# A nanobody against a Mycobacteroides PE domain

A tryptophan near the N terminus marks one end of our binding site, beside a cluster of hydrophobic side chains. From there the site runs along a partly polar helix, flanked by strands. Our target is a PE domain-containing protein from Mycobacteroides.

The target sequence: MSWRNTASAEAQEALDTLLSTSIDLAVQNLQKSDSFIPFAVTVNAGQEHSLLSGAGEDAKQTIATLERELASQKDDLAAYALAYDTYVAALGSDAIEVRLQHREGAAMTVHAPYSKRGSIVEVGDLIAQSTTRTIW

The starting nanobody: QVQLVESGGGMVQPGGSLRLSCAASGFSISDYSMSWVRRAPGKGPEWVSVITKLFGLTSYADSVEGRFTISRDNAKNTLYLQMNSLKPEDTALYYCARESYSFGKASRYWGQGTQVTVSS

The two are predicted to dock like this:
Amino acid sequence: MSWRNTASAEAQEALDTLLSTSIDLAVQNLQKSDSFIPFAVTVNAGQEHSLLSGAGEDAKQTIATLERELASQKDDLAAYALAYDTYVAALGSDAIEVRLQHREGAAMTVHAPYSKRGSIVEVGDLIAQSTTRTIW
Amino acid sequence: QVQLVESGGGMVQPGGSLRLSCAASGFSISDYSMSWVRRAPGKGPEWVSVITKLFGLTSYADSVEGRFTISRDNAKNTLYLQMNSLKPEDTALYYCARESYSFGKASRYWGQGTQVTVSS
């Protein structure tokens, strides 16, 4: 990953933590339901983490609301992750999509393909792509 | 070397209680989401409970909610499952698991399990 060569060690650690936490929370919800409501995980300059839970019936509206809330905090945030359920046709799979952005400049989308049998959620290899920055 | 060792299983009558322990070594349990999974005779694995890293959020399968409690002691590096009001259908081999989702891969690490038998 090219961002491993250019991002600071602190930024890499922050993004690693946000990614793993987002997938953990998504999997936790998928164990009890066929989908999950979008949410965000943030870290501020003081290294304090917060969970922004989504609400409502429309995933697109919930994502837009979360993005607006993240933007309103941009002066205080160091990084965020925005997570939601999706389907990736190129993979032929449902996936947890995690959009990650660090104030230093790294911005990426990660797909965690998953399958579910009863309450057991199996997550495949994670696939990351650089993406457009949104709030910085 | 990562190691997870479950203990505290045994035979108990319906309505009884047991406390399972999972001693972890080679890593800090505070850095990972930790879960309990069980495998009843002749059945596939069933997720029981999880406690997340970072926020410490807990969740339970519907079949055990209100009866089981997951917890951890980070200083002892040990995960627990308090099981109350046990039923015959709780009979299973119980495993603790470490969940890891990082760039490039996902993994789940298991212990050897501890047997819980609930019979009248």
């Amino acid at each position: 990953m090219s961002w491993r060569n250019t991002a600071s060690a602190e930024a890499q650690e922050a993004l690693d933590t946000l990614l793993s936490t987002s997938i953990d929370l998504a999997v936790q919800n998928l164990q009890k339901s066929d989908s999950f409501i979008p949410f965000a995980v943030t870290v501020n300059a003081g290294q304090e983490h917060s969970l922004l839970s989504g609400a409502g019936e429309d995933a697109k509206q919930t994502i837009a609301t979360l993005e607006r809330e993240l933007a309103s905090q941009k002066d205080d945030l160091a990084a965020y992750a925005l997570a939601y359920d999706t389907y990736v046709a190129a993979l032929g799979s449902d996936a947890i999509e995690v959009r990650l952005q660090h104030r230093e400049g790294a911005a990426m989308t990660v797909h965690a393909p998953y399958s579910k049998r009863g309450s057991i959620v199996e997550v495949g290899d994670l696939i990351a792509q650089s993406t457009t920055r949104t709030i910085w | 070397q990562v190691q997870l060792v479950e203990s505290g299983g045994g035979m108990v009558q319906p309505g009884g209680s047991l406390r399972l322990s999972c001693a972890a070594s080679g890593f800090s349990i505070s850095d990972y989401s930790m879960s309990w999974v069980r495998r009843a005779p002749g059945k596939g694995p069933e997720w029981v409970s999880v406690i997340t890293k970072l926020f410490g959020l807990t969740s339970y399968a519907d079949s055990v909610e209100g009866r089981f409690t997951i917890s951890r002691d980070n200083a002892k590096n040990t995960l627990y499952l308090q099981m109350n009001s046990l039923k015959p259908e709780d009979t299973a081999l119980y495993y603790c698991a470490r969940e890891s989702y990082s760039f490039g891969k996902a993994s789940r690490y298991w212990g050897q399990g501890t047997q819980v038998t609930v019979s009248s």

Every structure and every effect of a mutation here is inferred from a computer model, not measured. Numbering is sequential along each chain, with no antibody scheme. All mutations are in the binder, and each mutant is compared with the parent, the best design so far.

## CDR2 and the target helix

We begin with F55S/T58L, in CDR2. Phe55 lies against the target's Thr21, Leu25, Val41, His49, Ser50 and Leu51, while Thr58 grazes target Gln28. Predicted affinity decreases sharply, and the parent stays. The mutant cannot be placed reliably, so we can only suspect that serine leaves the ring's patch uncovered.

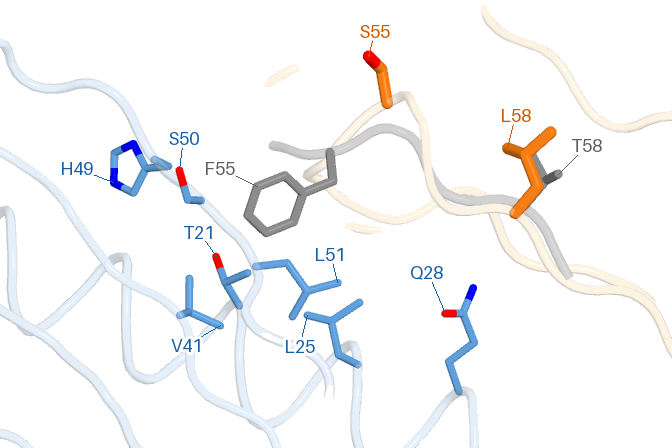
F55S/T58L laid onto the parent's pose near target Val41, His49 and Leu51, with old side chains gray, new ones orange and target residues blue. Here and below, any dashes link polar atoms that lie close in one sampled model; a bond that most other predictions lack is treated as absent in the text.

In T52L/A106V, the outgoing Thr52 touches target Leu25, and Ala106, in CDR3, touches target Val123. This mutant is expected to be a stronger binder and becomes the parent. Leu52 keeps its partner and Val106 moves to target Leu126, although the binder's Ser33 and Phe55 lose some packing. Larger hydrophobic side chains may suit these leucines, but we cannot divide the credit.

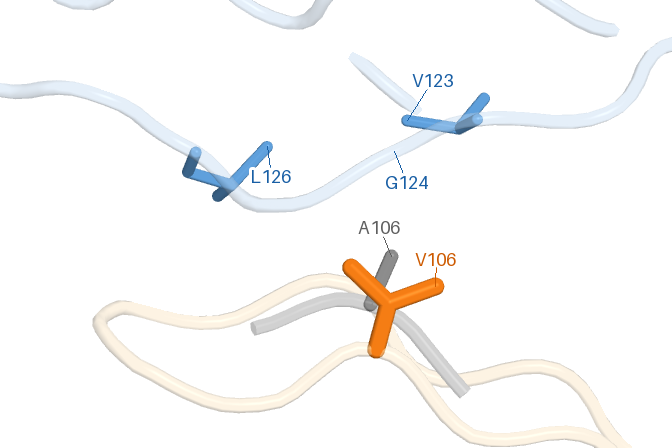
A106V with target Val123, Gly124 and Leu126.

Next is V50S/K105R. Val50, in CDR2, rests on target Gln28; Lys105, in CDR3, has no lasting contact. Predicted affinity increases, and we carry both forward. Ser50 only brushes target Gln28 and Gln31, and Arg105 finds no partner. However, the binder's Leu52 now reaches Gln28 and its Leu57 forms a backbone hydrogen bond there, so perhaps the smaller serine lets CDR2 settle.

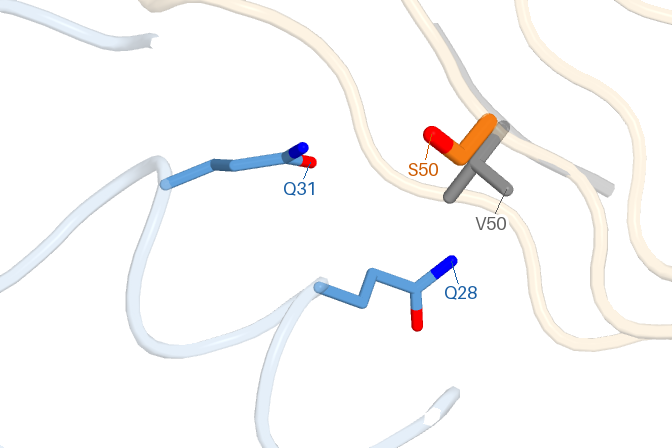
V50S beside target Gln28 and Gln31.

Consider S33R/L52H. Ser33, in CDR1, hydrogen-bonds to target Asp24, and Leu52 sits against the target's Asp24, Leu25 and Gln28. We get a large decrease in predicted affinity and keep the parent. Arg33 hydrogen-bonds to target Gln31, and His52 to the backbone of target Thr21. Those bonds may not repay the cost of burying bulky polar groups against the helix.

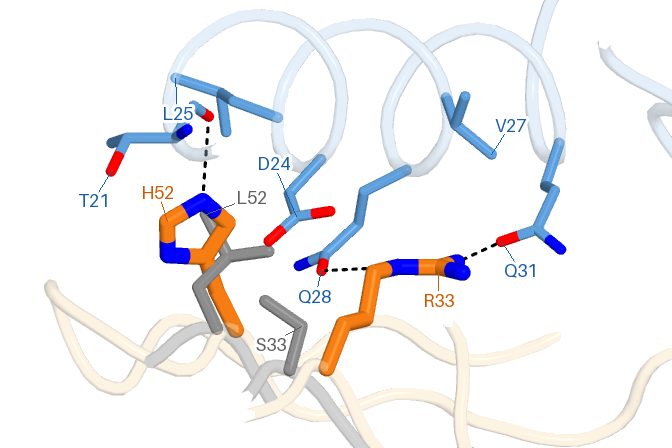
S33R/L52H among target Thr21, Asp24, Leu25, Gln28 and Gln31.

## The helix and its flanking patches

L52R/F103Y changes that same leucine along with Phe103, which in CDR3 nestles among target residues including Trp3, Leu19, Leu100, Met108 and Val110. The result is expected to be a weaker binder and is set aside. Arg52 retains only target Gln28, while Tyr103 shifts to the target's Met1, Leu126 and Ala128. Poorer helix packing is one plausible cause.

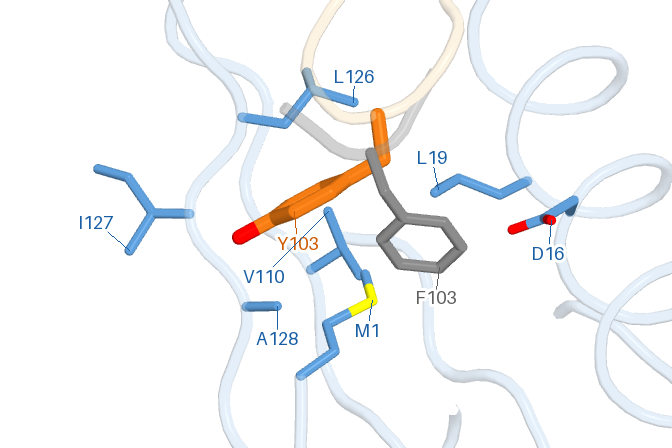
F103Y with target Met1, Leu19, Val110, Leu126 and Ala128.

Now take L54T/F55Y. Leu54 touches target Thr21 and His49, and Phe55 covers the target's strand patch of Val41, His49, Ser50 and Leu51. Predicted affinity falls steeply, so neither is kept. Thr54 hydrogen-bonds to Thr21 but loses His49, and Tyr55 holds only Leu51. The patch may have no room for an added hydroxyl.

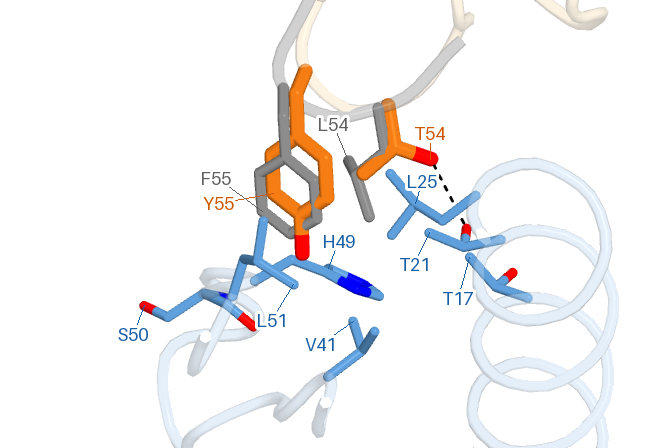
L54T/F55Y near target Thr21, Val41, His49 and Leu51.

With L52Y/K53R, we replace the helix-facing leucine and Lys53, which hydrogen-bonds to target Ser20. Predicted affinity decreases, and the parent stands. Tyr52 touches target Asp24 and Gln28 but misses Leu25, while Arg53 bonds to target Thr17. The binder's Leu57 also loses its backbone bond, suggesting that the larger residues displace the loop.

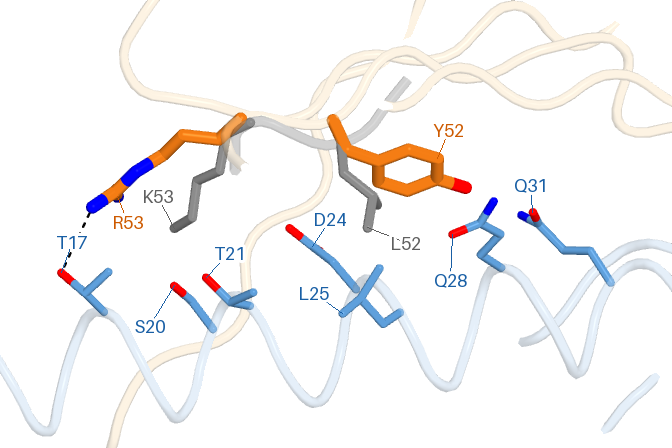
L52Y/K53R alongside target Thr17, Ser20, Asp24, Leu25 and Gln28.

What about K53L/L57N? Lys53 has its bond to target Ser20, and Leu57 its backbone bond to target Gln28. We expect a much weaker binder and leave it behind. No reliable pose emerges, so contacts cannot explain the loss.

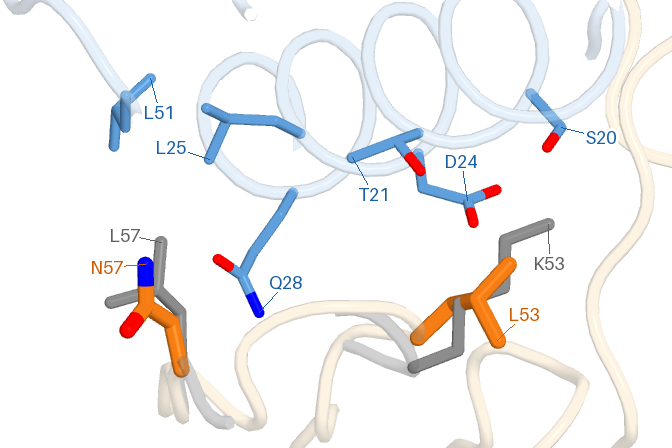
K53L/L57N laid onto the parent's pose, with target Ser20, Asp24, Gln28 and Leu51.

S50T/F103R alters Ser50, which skims target Gln28 and Gln31, and Phe103, in the hydrophobic cluster around target Trp3. Predicted affinity is essentially unchanged, and we retain the parent. Thr50 behaves like serine, while Arg103 trades the packing for backbone hydrogen bonds with target Arg4 and Asp16. The phenyl ring may matter less than its snug fit suggests.

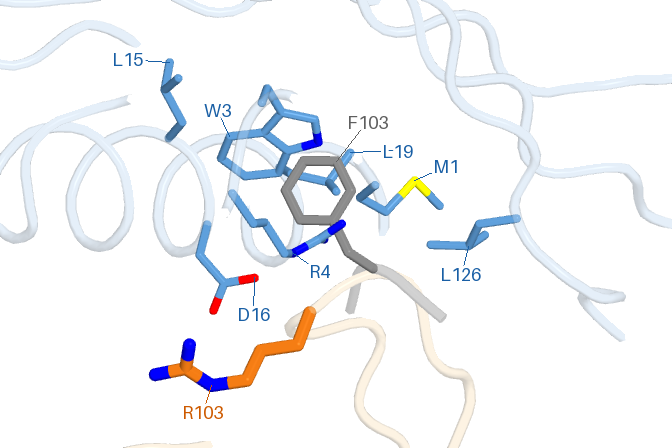
F103R with target Trp3, Arg4, Asp16 and Leu19.

In K53N/F55T, we change the lysine bonded to target Ser20 and the ring on the strand patch. Here predicted affinity decreases greatly, and the mutant is dropped. Asn53 hardly reaches target Asp24, and Thr55 has no persistent contact. Threonine is probably too short to reach the strands.

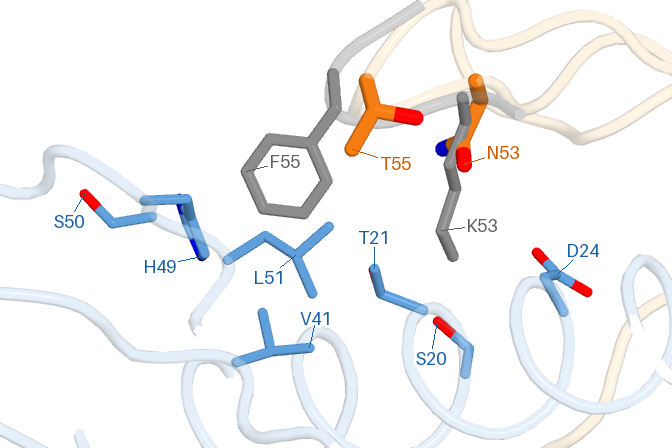
K53N/F55T near target Ser20, Asp24, Val41, His49 and Leu51.

L52T/F55N exchanges that ring too, along with the leucine on target Asp24, Leu25 and Gln28. It is expected to be a far weaker binder, so the parent remains. Thr52 keeps only Leu25, Asn55 engages nothing consistently, and the binder's Phe103 loses some packing. Reduced hydrophobic burial by CDR2 is a likely reason.

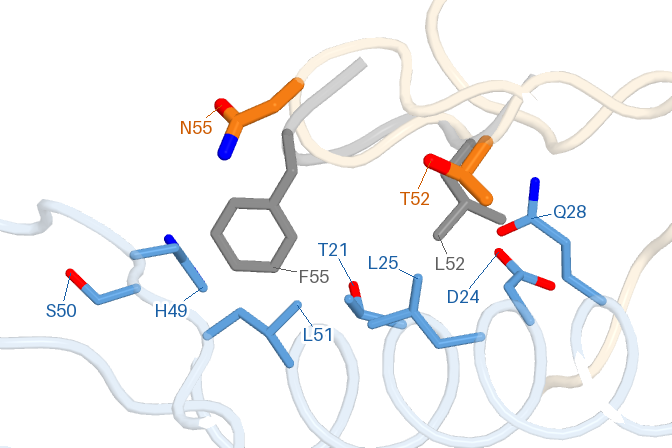
L52T/F55N with target Asp24, Leu25, Gln28, His49 and Leu51.

## CDR3 and the edges of CDR2

We turn to S102R/F103Y. Ser102 lightly touches target Leu126, and Phe103 occupies the cluster by target Trp3. Predicted affinity holds about level, and the parent is kept. Arg102 remains peripheral, while Tyr103 lies on target Leu126 and Ala128. Tyrosine's acceptance here hints that Arg52 was the liability in L52R/F103Y.

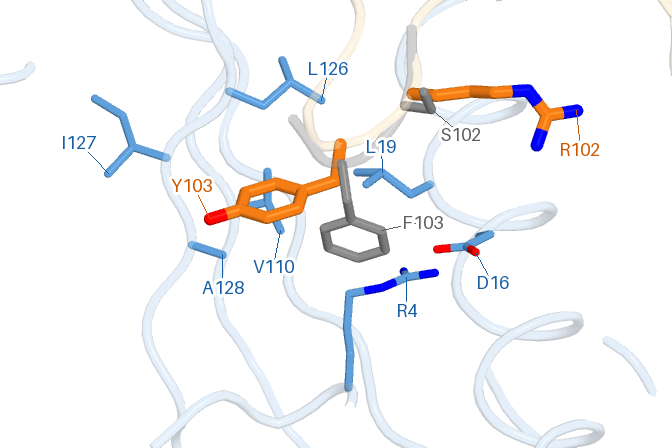
S102R/F103Y among target Leu19, Val110, Leu126 and Ala128.

K53A/E99V replaces Lys53, bonded to target Ser20, and Glu99, a CDR3 residue without a stable contact. Predicted affinity increases, giving us a new parent. Ala53 has no regular partner, Val99 just grazes target Asp24, and the binder's Ser50 gains a hydrogen bond to target Gln28. Removing a negative charge near Asp24 may ease repulsion, though neither mutation is tested alone.

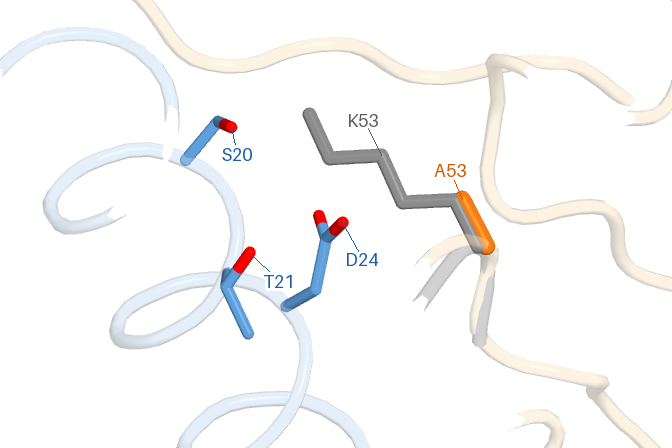
K53A beside target Ser20, Thr21 and Asp24.

For Y101H/F103N, we start with Tyr101 on the target's Ile23, Val27 and Val123, and Phe103 in its cluster. There is little change in predicted affinity, and neither is adopted. Asn103 merely brushes target Arg4. His101 touches target Ile23, Val123 and Leu126 and bonds to the backbone of Gly124, while the binder's Gly104 pairs backbones with target Leu126. These gains may offset the lost packing.

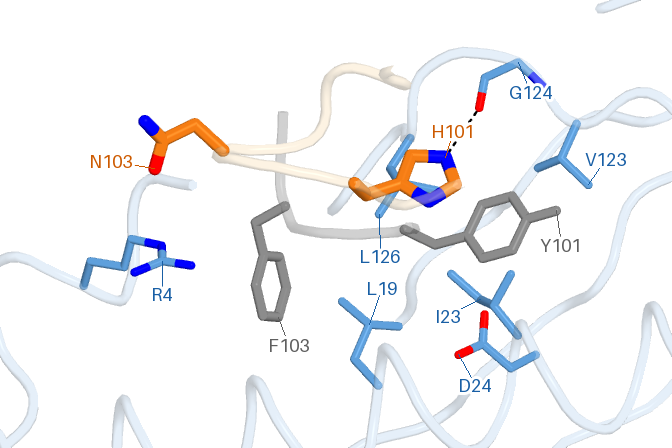
Y101H/F103N with target Arg4, Ile23, Val123, Gly124 and Leu126.

In L54Q/L57N, the original Leu54 contacts target Thr21 and His49, and Leu57 makes its backbone bond to target Gln28. The mutant is expected to bind about as well as the parent, which stays. Both positions keep those contacts, probably because glutamine is long enough to pack and a backbone bond needs no particular side chain.

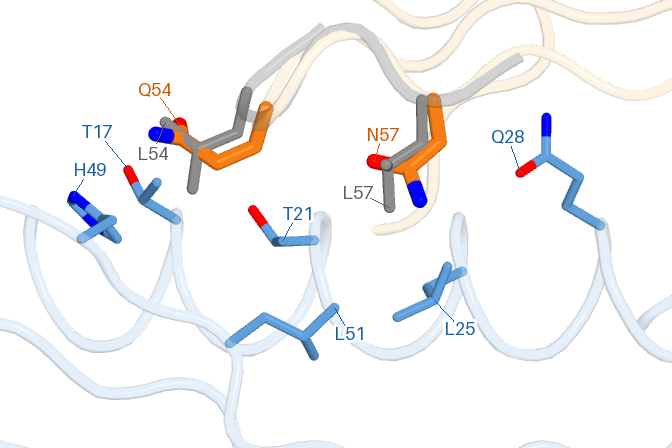
L54Q/L57N near target Thr21, Gln28 and His49.

## The whole interface

Our best design carries V50S/T52L/K53A/E99V/K105R/A106V. Its interface is modelled with confidence, and it is expected to be a much stronger binder than the starting nanobody.

Its sequence: QVQLVESGGGMVQPGGSLRLSCAASGFSISDYSMSWVRRAPGKGPEWVSSILALFGLTSYADSVEGRFTISRDNAKNTLYLQMNSLKPEDTALYYCARVSYSFGRVSRYWGQGTQVTVSS

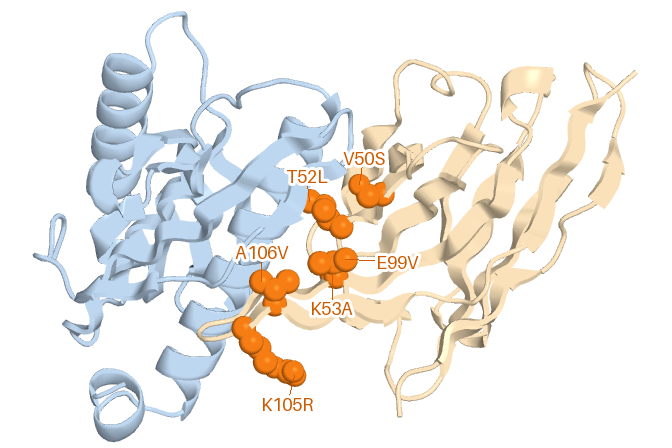
The final complex, with the target pale blue, the binder pale orange and side chains that differ from the start as orange spheres.

So what does this target want? Because mutations come in pairs, each preference is an inference. The predictions favor a hydrophobic CDR2, with the binder's Phe55 on the strand patch and Leu52 against target Leu25. Every mutant that replaces either is predicted to lose affinity, even with tyrosine. They also favor small residues at binder positions 50 and 53, and valines at 99 and 106. Position 103 accepts varied side chains despite its extensive contacts, and Gln54 with Asn57 is tolerated.

Around this core, the favored design keeps Ser33 bonded to target Asp24. It also uses framework contacts that go untested: Trp47 on target Gln31, and salt bridges from Asp62 and Glu65 to target Lys32. Above all, the predictions argue against crowding the helix with bulky polar residues at binder positions 33 and 52, and against trading Phe55 for something more polar.